Nanobody design against a bacterial LysR family transcriptional regulator

A glutamate on a helix near the N terminus sat at the heart of the site on this bacterial LysR family transcriptional regulator, surrounded by hydrophobic side chains and a rim of charged ones. The binder was a 125-residue nanobody, numbered sequentially along the chain. All structures and binding effects described here, however plausible, were computed and not measured.

Target: MELRHLKYFVTVAEELSFSRAAVRLDISQPTLSRQIKNLEDELNVVLFLRQSDGLILTEGGKFFLEQSKRYFTSQSCRRANPQGSLH

Starting nanobody: QVQLVESGGGSVQAGGSLRLSCAASGQTSNVFRMGWFRQAPGKEREGVAALFTILGTPYYADSVKGRFTVSLDNAKNTVYLQMNSLKPEDTALYYCAAKGWVPTPDGDYTPEYYWGQGTQVTVSA

Folding the sequences together gives this model.
Amino acid sequence: MELRHLKYFVTVAEELSFSRAAVRLDISQPTLSRQIKNLEDELNVVLFLRQSDGLILTEGGKFFLEQSKRYFTSQSCRRANPQGSLH
Amino acid sequence: QVQLVESGGGSVQAGGSLRLSCAASGQTSNVFRMGWFRQAPGKEREGVAALFTILGTPYYADSVKGRFTVSLDNAKNTVYLQMNSLKPEDTALYYCAAKGWVPTPDGDYTPEYYWGQGTQVTVSA
Repeated sequence: MELRHLKYFVTVAEELSFSRAAVRLDISQPTLSRQIKNLEDELNVVLFLRQSDGLILTEGGKFFLEQSKRYFTSQSCRRANPQGSLH
Repeated sequence: QVQLVESGGGSVQAGGSLRLSCAASGQTSNVFRMGWFRQAPGKEREGVAALFTILGTPYYADSVKGRFTVSLDNAKNTVYLQMNSLKPEDTALYYCAAKGWVPTPDGDYTPEYYWGQGTQVTVSA
């Protein structure tokens, strides 16, 4: 599992949208979706469920989000990147 | 459940500064976004500034870039909005807002929004 996949996962969870996350990450949405699917397959866990009115974080997704939070906050490195969403 | 309490609003002359605070309490560990919205009379509520709490990225409306700064004190679960070079068009009711993942009965998590009561900012010419 590469560090890039952690960032992709967290960005989707923060944006609540694959399309908005893809814009923030400067990659195509199909690429982002495939990378998240690859991550889920590697972990043998479903992280997100898509519903008609929004994105759901699974129990496994919440657990993985908490592990990802520990990694990023322990780096003491926060980028000031103004490309995200105000939604 | 997360509660948000704003403070720091008031009246100021154009060119002045104010600092808004928003203290979060409750299940704040599930919050992944905090920020500020505002609503002027006769206008729709608009986003002003936000901070994603995991990656730490700030976002600003174009109208406030370079003048406003959002920041977070994780130890106090408090988000701040430093407003400099205030203009009369910044006059509005300013709301703190947060998004968090909340559990569902099925063990999954869905996003939920939390809102403060708002604090008035008035900028006179």

That glutamate was the target's Glu14. In the starting model, the binder's Phe32 (CDR1) and Phe52 (CDR2) lay against it, while Ile54 and Leu55 (CDR2) hydrogen-bonded to it through their backbone and covered the target's Val10. CDR3 reached the target's Leu16 and the strand carrying Leu57.

Predicted binding by the S29D/T57E mutant surpassed that of the starting design. In CDR2, Thr57 had only grazed the target's Arg24, whereas the longer, negatively charged Glu57 formed a salt bridge with it. In CDR1, Asp29 kept the backbone hydrogen bond that serine had made to the target's Lys69. The bridge was the likelier source of the gain, though neither swap was tested alone. This mutant became the running best.

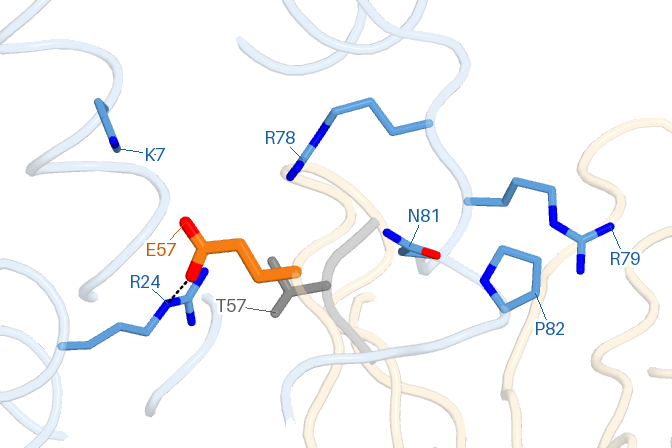
T57E near the target's Lys7 and Arg24, with the old side chain in gray, the new one in orange and target residues in blue. Dashes in these pictures mark polar contacts in a single prediction; the text counts only contacts that most of the models share.

N30D/F52Y/Y109W was evaluated for its effect on binding, and the prediction was favorable. Asp30 in CDR1 turned a hydrogen bond with the target's Lys62 into a salt bridge, although it sat near the like-charged Glu66. Tyr52 kept the ring's contacts with the target's Glu14, Glu15 and Arg24 and added a hydrogen bond to Glu15. In CDR3, Trp109 retained the backbone pairing with the target's Leu57 and still rested on Lys62, but no longer on Leu57 or Glu59.

Elsewhere, the binder's Arg33 gained a salt bridge to Glu15, and its Asp108 lost a hydrogen bond to the Glu59 backbone. The added polar pairings may have outweighed the losses. All three swaps were carried forward.

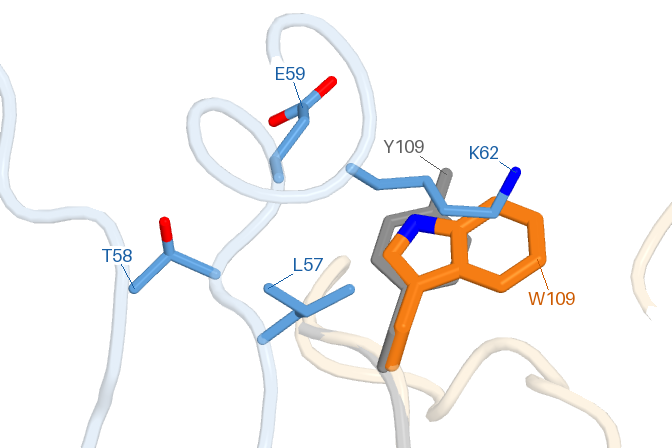
Y109W beside the target's Leu57, Glu59 and Lys62.

Here I54S/G56T, both in CDR2, sharply lowered predicted binding. Ile54 had nestled against the target's Val10, Glu14, Leu65, Lys69 and Phe72, while Gly56 had no lasting contact. The mutant could not be placed on the target with confidence and was dropped. Serine would leave a largely hydrophobic patch uncovered, and threonine might restrict a turn that glycine allowed.

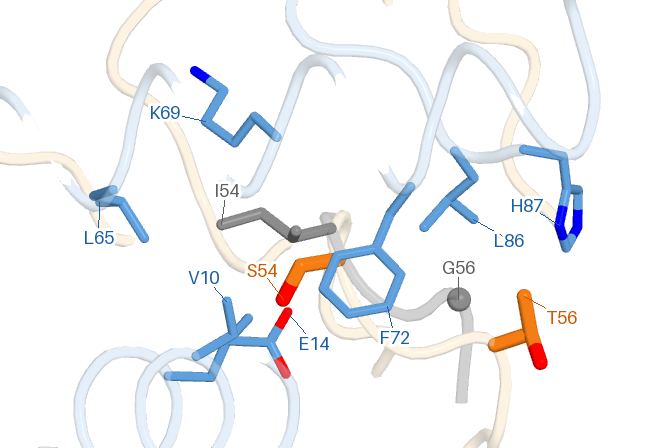
I54S/G56T overlaid on the earlier pose, near the target's Val10, Leu65 and Phe72.

Following E57W/K99I, predicted affinity fell far below that of the running best. Tryptophan could not replace the salt bridge from Glu57 to the target's Arg24, and Lys99 in CDR3 had only brushed the target's Leu16. No reliable pose emerged. Trading a charge pair for a bulky ring was a plausible cause, and the mutant was set aside.

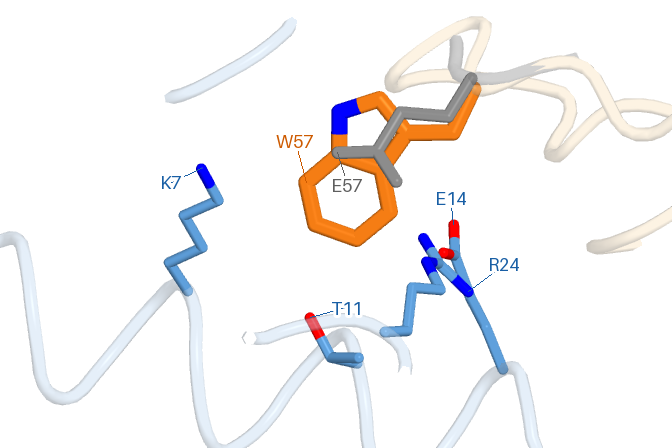
E57W overlaid on the earlier pose, near the target's Lys7, Glu14 and Arg24.

Predicted binding by the P58T/P111I mutant far surpassed that of the running best. Binder position 58 in CDR2 made no stable contact before or after, and Ile111 in CDR3 lay on the target's Leu16 as proline had. The pose shifted, however. The binder's Asp30 gained a salt bridge to Lys69, its Leu55 reached Lys7, and its Trp101 hydrogen-bonded to the Ala13 backbone. Meanwhile its Phe32 left Leu16, and its Arg33 and Tyr52 came away from Glu15.

The contacts of the swapped residues did not explain the gain. Removing the prolines may have let the loops settle differently, with isoleucine a good hydrophobic match for leucine. This became the running best.

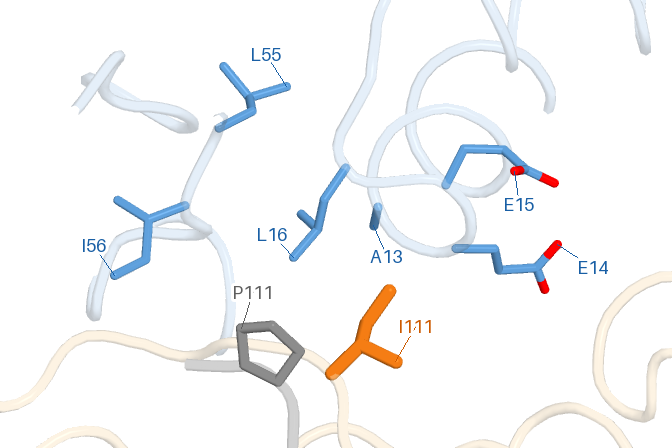
P111I beside the target's Ala13, Glu14 and Leu16.

F32H/L55Q was assessed next, and the predicted effect on binding was strongly unfavorable. Phe32 had rested on the target's Glu14, and Leu55 on Lys7, Val10 and Phe72. With both made more polar, the pose became uncertain, perhaps because glutamine suited the valine and phenylalanine poorly. Neither swap was kept.

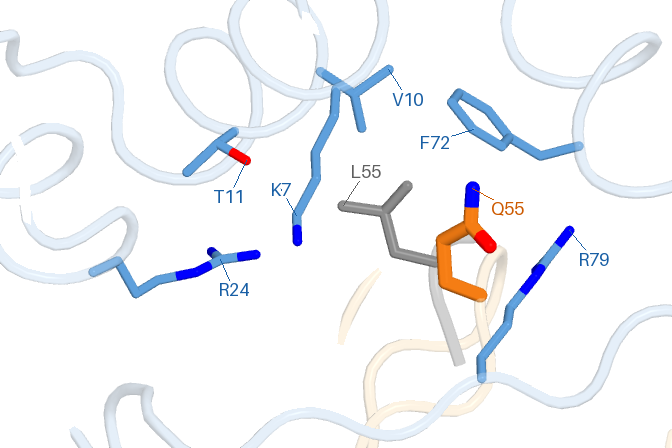
L55Q overlaid on the earlier pose, near the target's Lys7, Val10 and Phe72.

Here D29P/F32R/R33N, all in CDR1, greatly lowered predicted binding. Proline could have distorted the backbone through which Asp29 bonded to the target's Lys69. Arginine removed the Phe32 ring from the target's Glu14, and Arg33 no longer had a regular partner. Despite the opposite charges of Arg32 and Glu14, no trustworthy pose was found, so the running best stood.

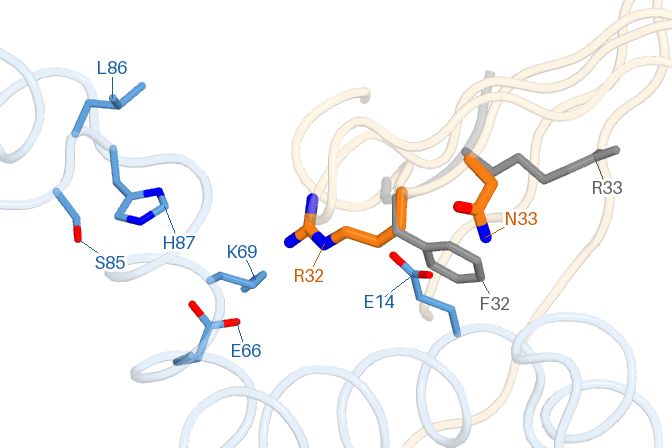
F32R/R33N near the target's Glu14, Glu66 and Lys69.

After Y52D/L55I/I111V, modelled affinity decreased steeply relative to the running best. Asp52 replaced a ring lying on the target's Glu14 and Arg24 with a negative charge that Glu14 might repel. The milder swaps moved the branch point of Leu55, over the target's Val10 and Phe72, and shortened Ile111, on Leu16. The mutant lacked a convincing pose and was discarded.

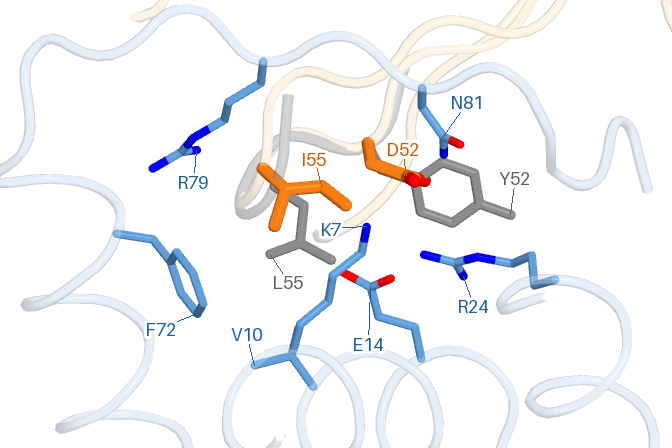
Y52D/L55I overlaid on the earlier pose, near the target's Val10, Glu14 and Arg24.

Predicted binding by the R33S/Y52N/K99Y mutant trailed that of the running best by a wide margin, with no dependable pose. Of the three original residues, only Tyr52 had been in steady contact, against the target's Glu14 and Arg24. Losing its broad ring could account for both this result and the one with aspartate. The swaps were not retained.

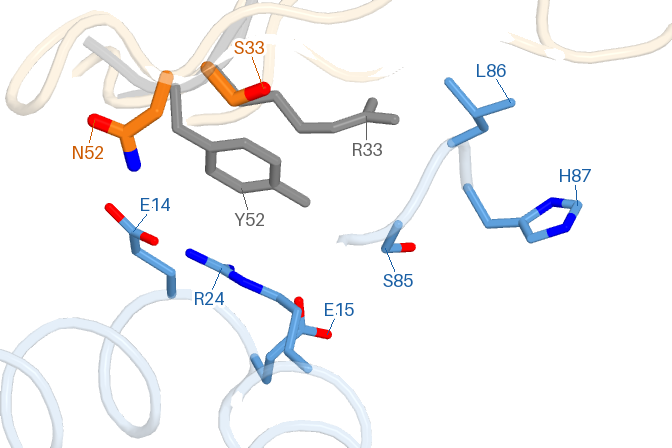
R33S/Y52N overlaid on the earlier pose, near the target's Glu14, Glu15 and Arg24.

T53G/Y59R, in CDR2, was evaluated, and the computed call on binding was strongly unfavorable. Thr53 had no persistent contact and Tyr59 only skimmed the target's Arg24, so lost contacts hardly explained the uncertain pose. Glycine may have loosened the loop, or Arg59 may have repelled Arg24. The running best was unchanged.

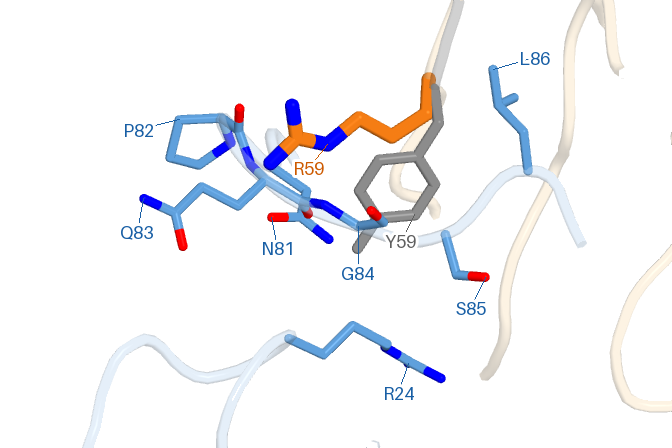
Y59R overlaid on the earlier pose, near the target's Arg24.

Here L55F/W109Y/Y113E cut predicted binding severely and left the pose unresolved. Phe55 put a larger, rigid ring where leucine had fitted against the target's Lys7, Val10 and Phe72. Tyr109 restored the starting residue where tryptophan had lain on the target's Leu57 and Lys62, and Tyr113 in CDR3 had held no steady contact. The cause could not be assigned, and the mutant was dropped.

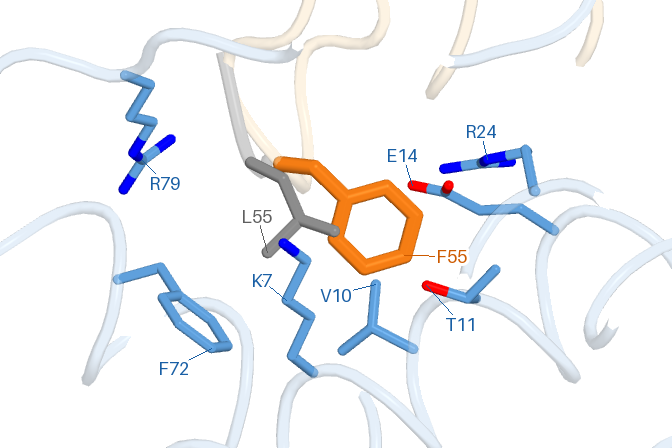
L55F overlaid on the earlier pose, near the target's Lys7, Val10 and Phe72.

With T53D/L55W, expected affinity dropped far below that of the running best. Asp53 added charge at a position without stable contacts, and Trp55 may have been too bulky for the space leucine occupied by the target's Val10 and Phe72. No credible pose was obtained, and neither swap was kept.

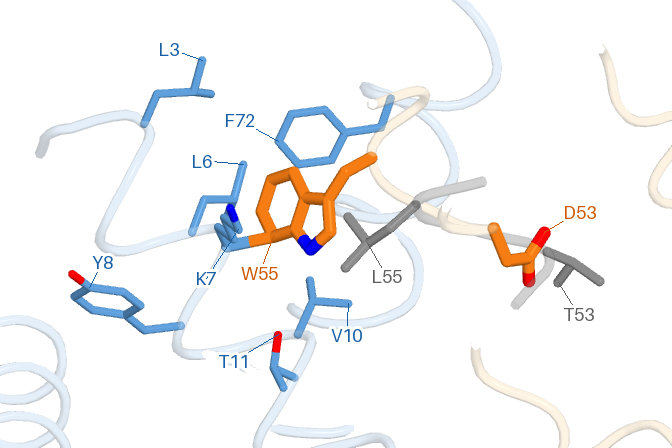
T53D/L55W near the target's Lys7, Val10 and Phe72.

Predicted binding by the L55F/W109Y mutant fell well short of the running best, again without a secure pose. Y113E had therefore not been needed for the earlier loss. Since Tyr109 had paired with the target's Leu57 in the starting design, suspicion leaned toward Phe55 crowding the target's Val10 and Phe72, although the pose had since shifted. The pair was set aside.

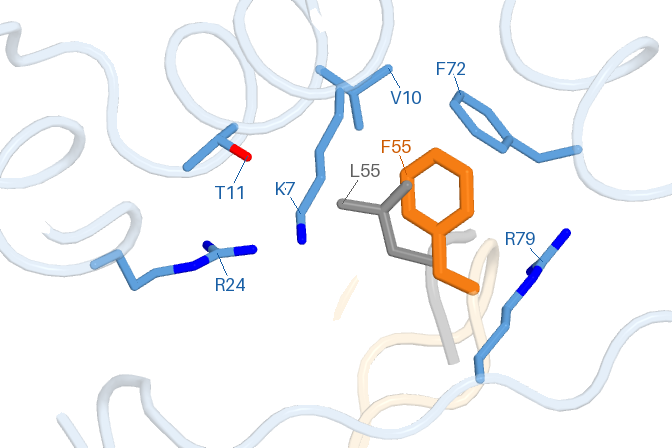
L55F, from the double mutant, overlaid on the earlier pose near the target's Val10 and Phe72.

T58D/K99L was examined for its effect on binding, and the prediction was highly unfavorable. Neither Thr58 nor Lys99 of the binder had consistently touched the target, so contacts did not explain why the pose became unreliable. Both swaps made the binder more negative and might have altered its loops. The running best stood.

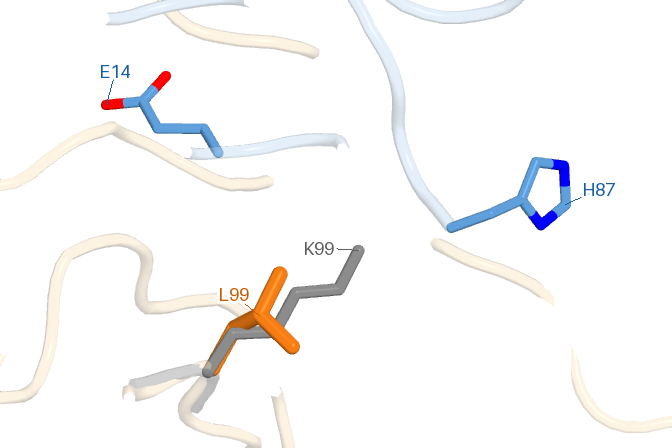
K99L overlaid on the earlier pose, near the target's Glu14 and His87.

Here F32Y/L55N/Y59R greatly reduced predicted binding, and no firm pose was found. Tyr32 added a hydroxyl to the ring that had lain on the target's Glu14, and Arg59 again brought positive charge toward Arg24. Asn55, though close to leucine in size, was probably too polar for the target's Val10 and Phe72. None was carried forward.

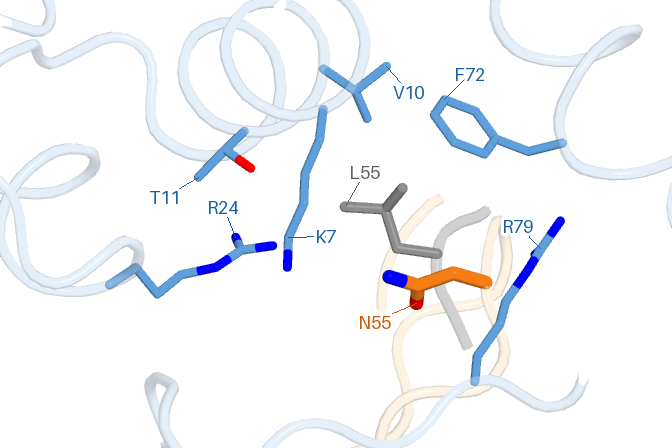
L55N overlaid on the earlier pose, near the target's Lys7, Val10 and Phe72.

Following I54R/W109Y, computed affinity decreased sharply against the running best. Ile54 had covered the target's Val10, Lys69 and Phe72, where arginine would put a charge on hydrophobic surface and beside a lysine. The smaller ring at binder position 109, over the target's Leu57 and Lys62, may also have contributed. The pose was doubtful and the mutant was discarded.

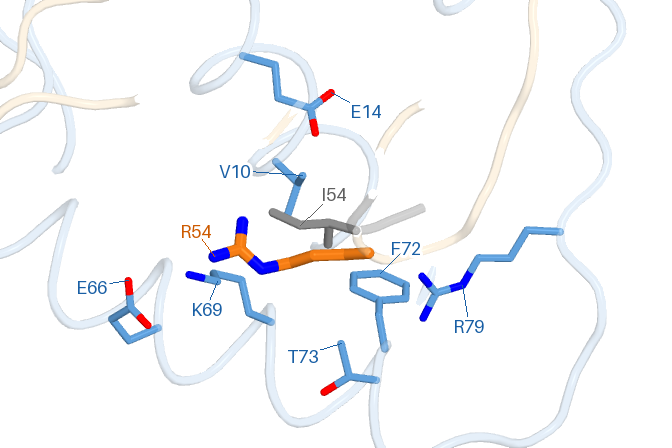
I54R overlaid on the earlier pose, near the target's Val10, Lys69 and Phe72.

Predicted binding by the R33M/L55D mutant lagged far behind the running best, with no reliable pose. Arg33 had lacked a steady partner, so Leu55 was the more obvious loss. Aspartate might have paired with the target's Lys7, but burying its charge against Val10 and Phe72 would be costly. Neither swap was retained.

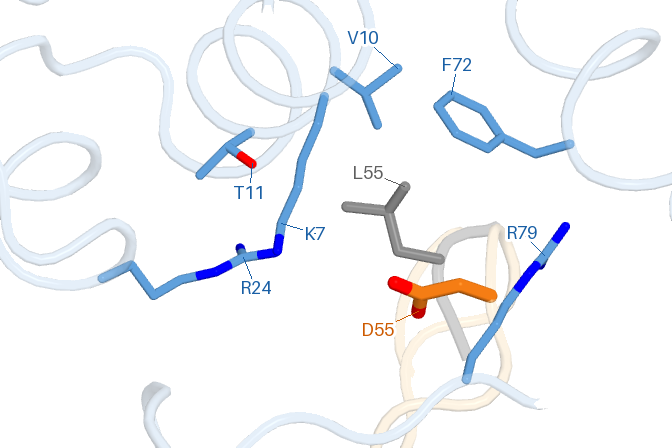
L55D overlaid on the earlier pose, near the target's Lys7, Val10 and Phe72.

The best design overall carried S29D/N30D/F52Y/T57E/P58T/Y109W/P111I. It had a confidently modelled interface and was predicted to bind far better than the start.

Final nanobody: QVQLVESGGGSVQAGGSLRLSCAASGQTDDVFRMGWFRQAPGKEREGVAALYTILGETYYADSVKGRFTVSLDNAKNTVYLQMNSLKPEDTALYYCAAKGWVPTPDGDWTIEYYWGQGTQVTVSA

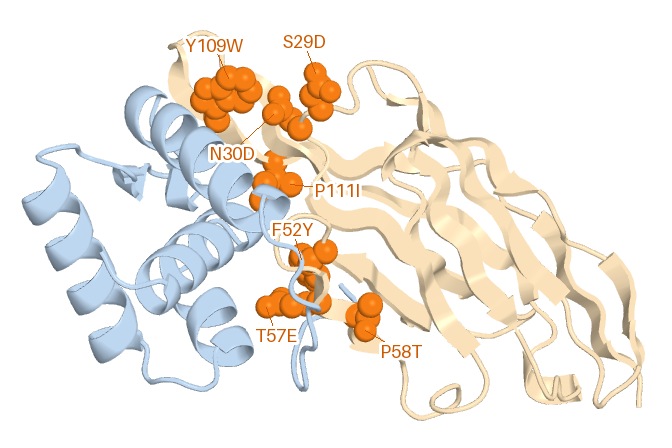
The final complex, with the target in pale blue, the binder in pale orange and side chains that differ from the start as orange spheres.

The predictions favored a hydrophobic core ringed by matched charges, though swaps always came in groups and single-position preferences remained inferences. The binder's aliphatic Ile54 and Leu55 covered the target's Val10 and Phe72. Its aromatic Phe32, Tyr52 and Trp101 surrounded Glu14, and its Ile111 met Leu16. Its Trp109 paired backbone to backbone with the target's Leu57, while Asp108 lay on Ile56 and Thr58. At the rim, acidic side chains were favored, with the binder's Asp30 bridging to Lys62 and Lys69 and its Glu57 to Lys7 and Arg24, despite nearby target glutamates.

The predictions argued against polar or charged residues at binder positions 54 and 55, larger rings at 55, losing the ring at 52 or the acid at 57, and placing arginine at 59. They also favored caution at positions without target contacts, since swaps there alone could undo the modelled pose.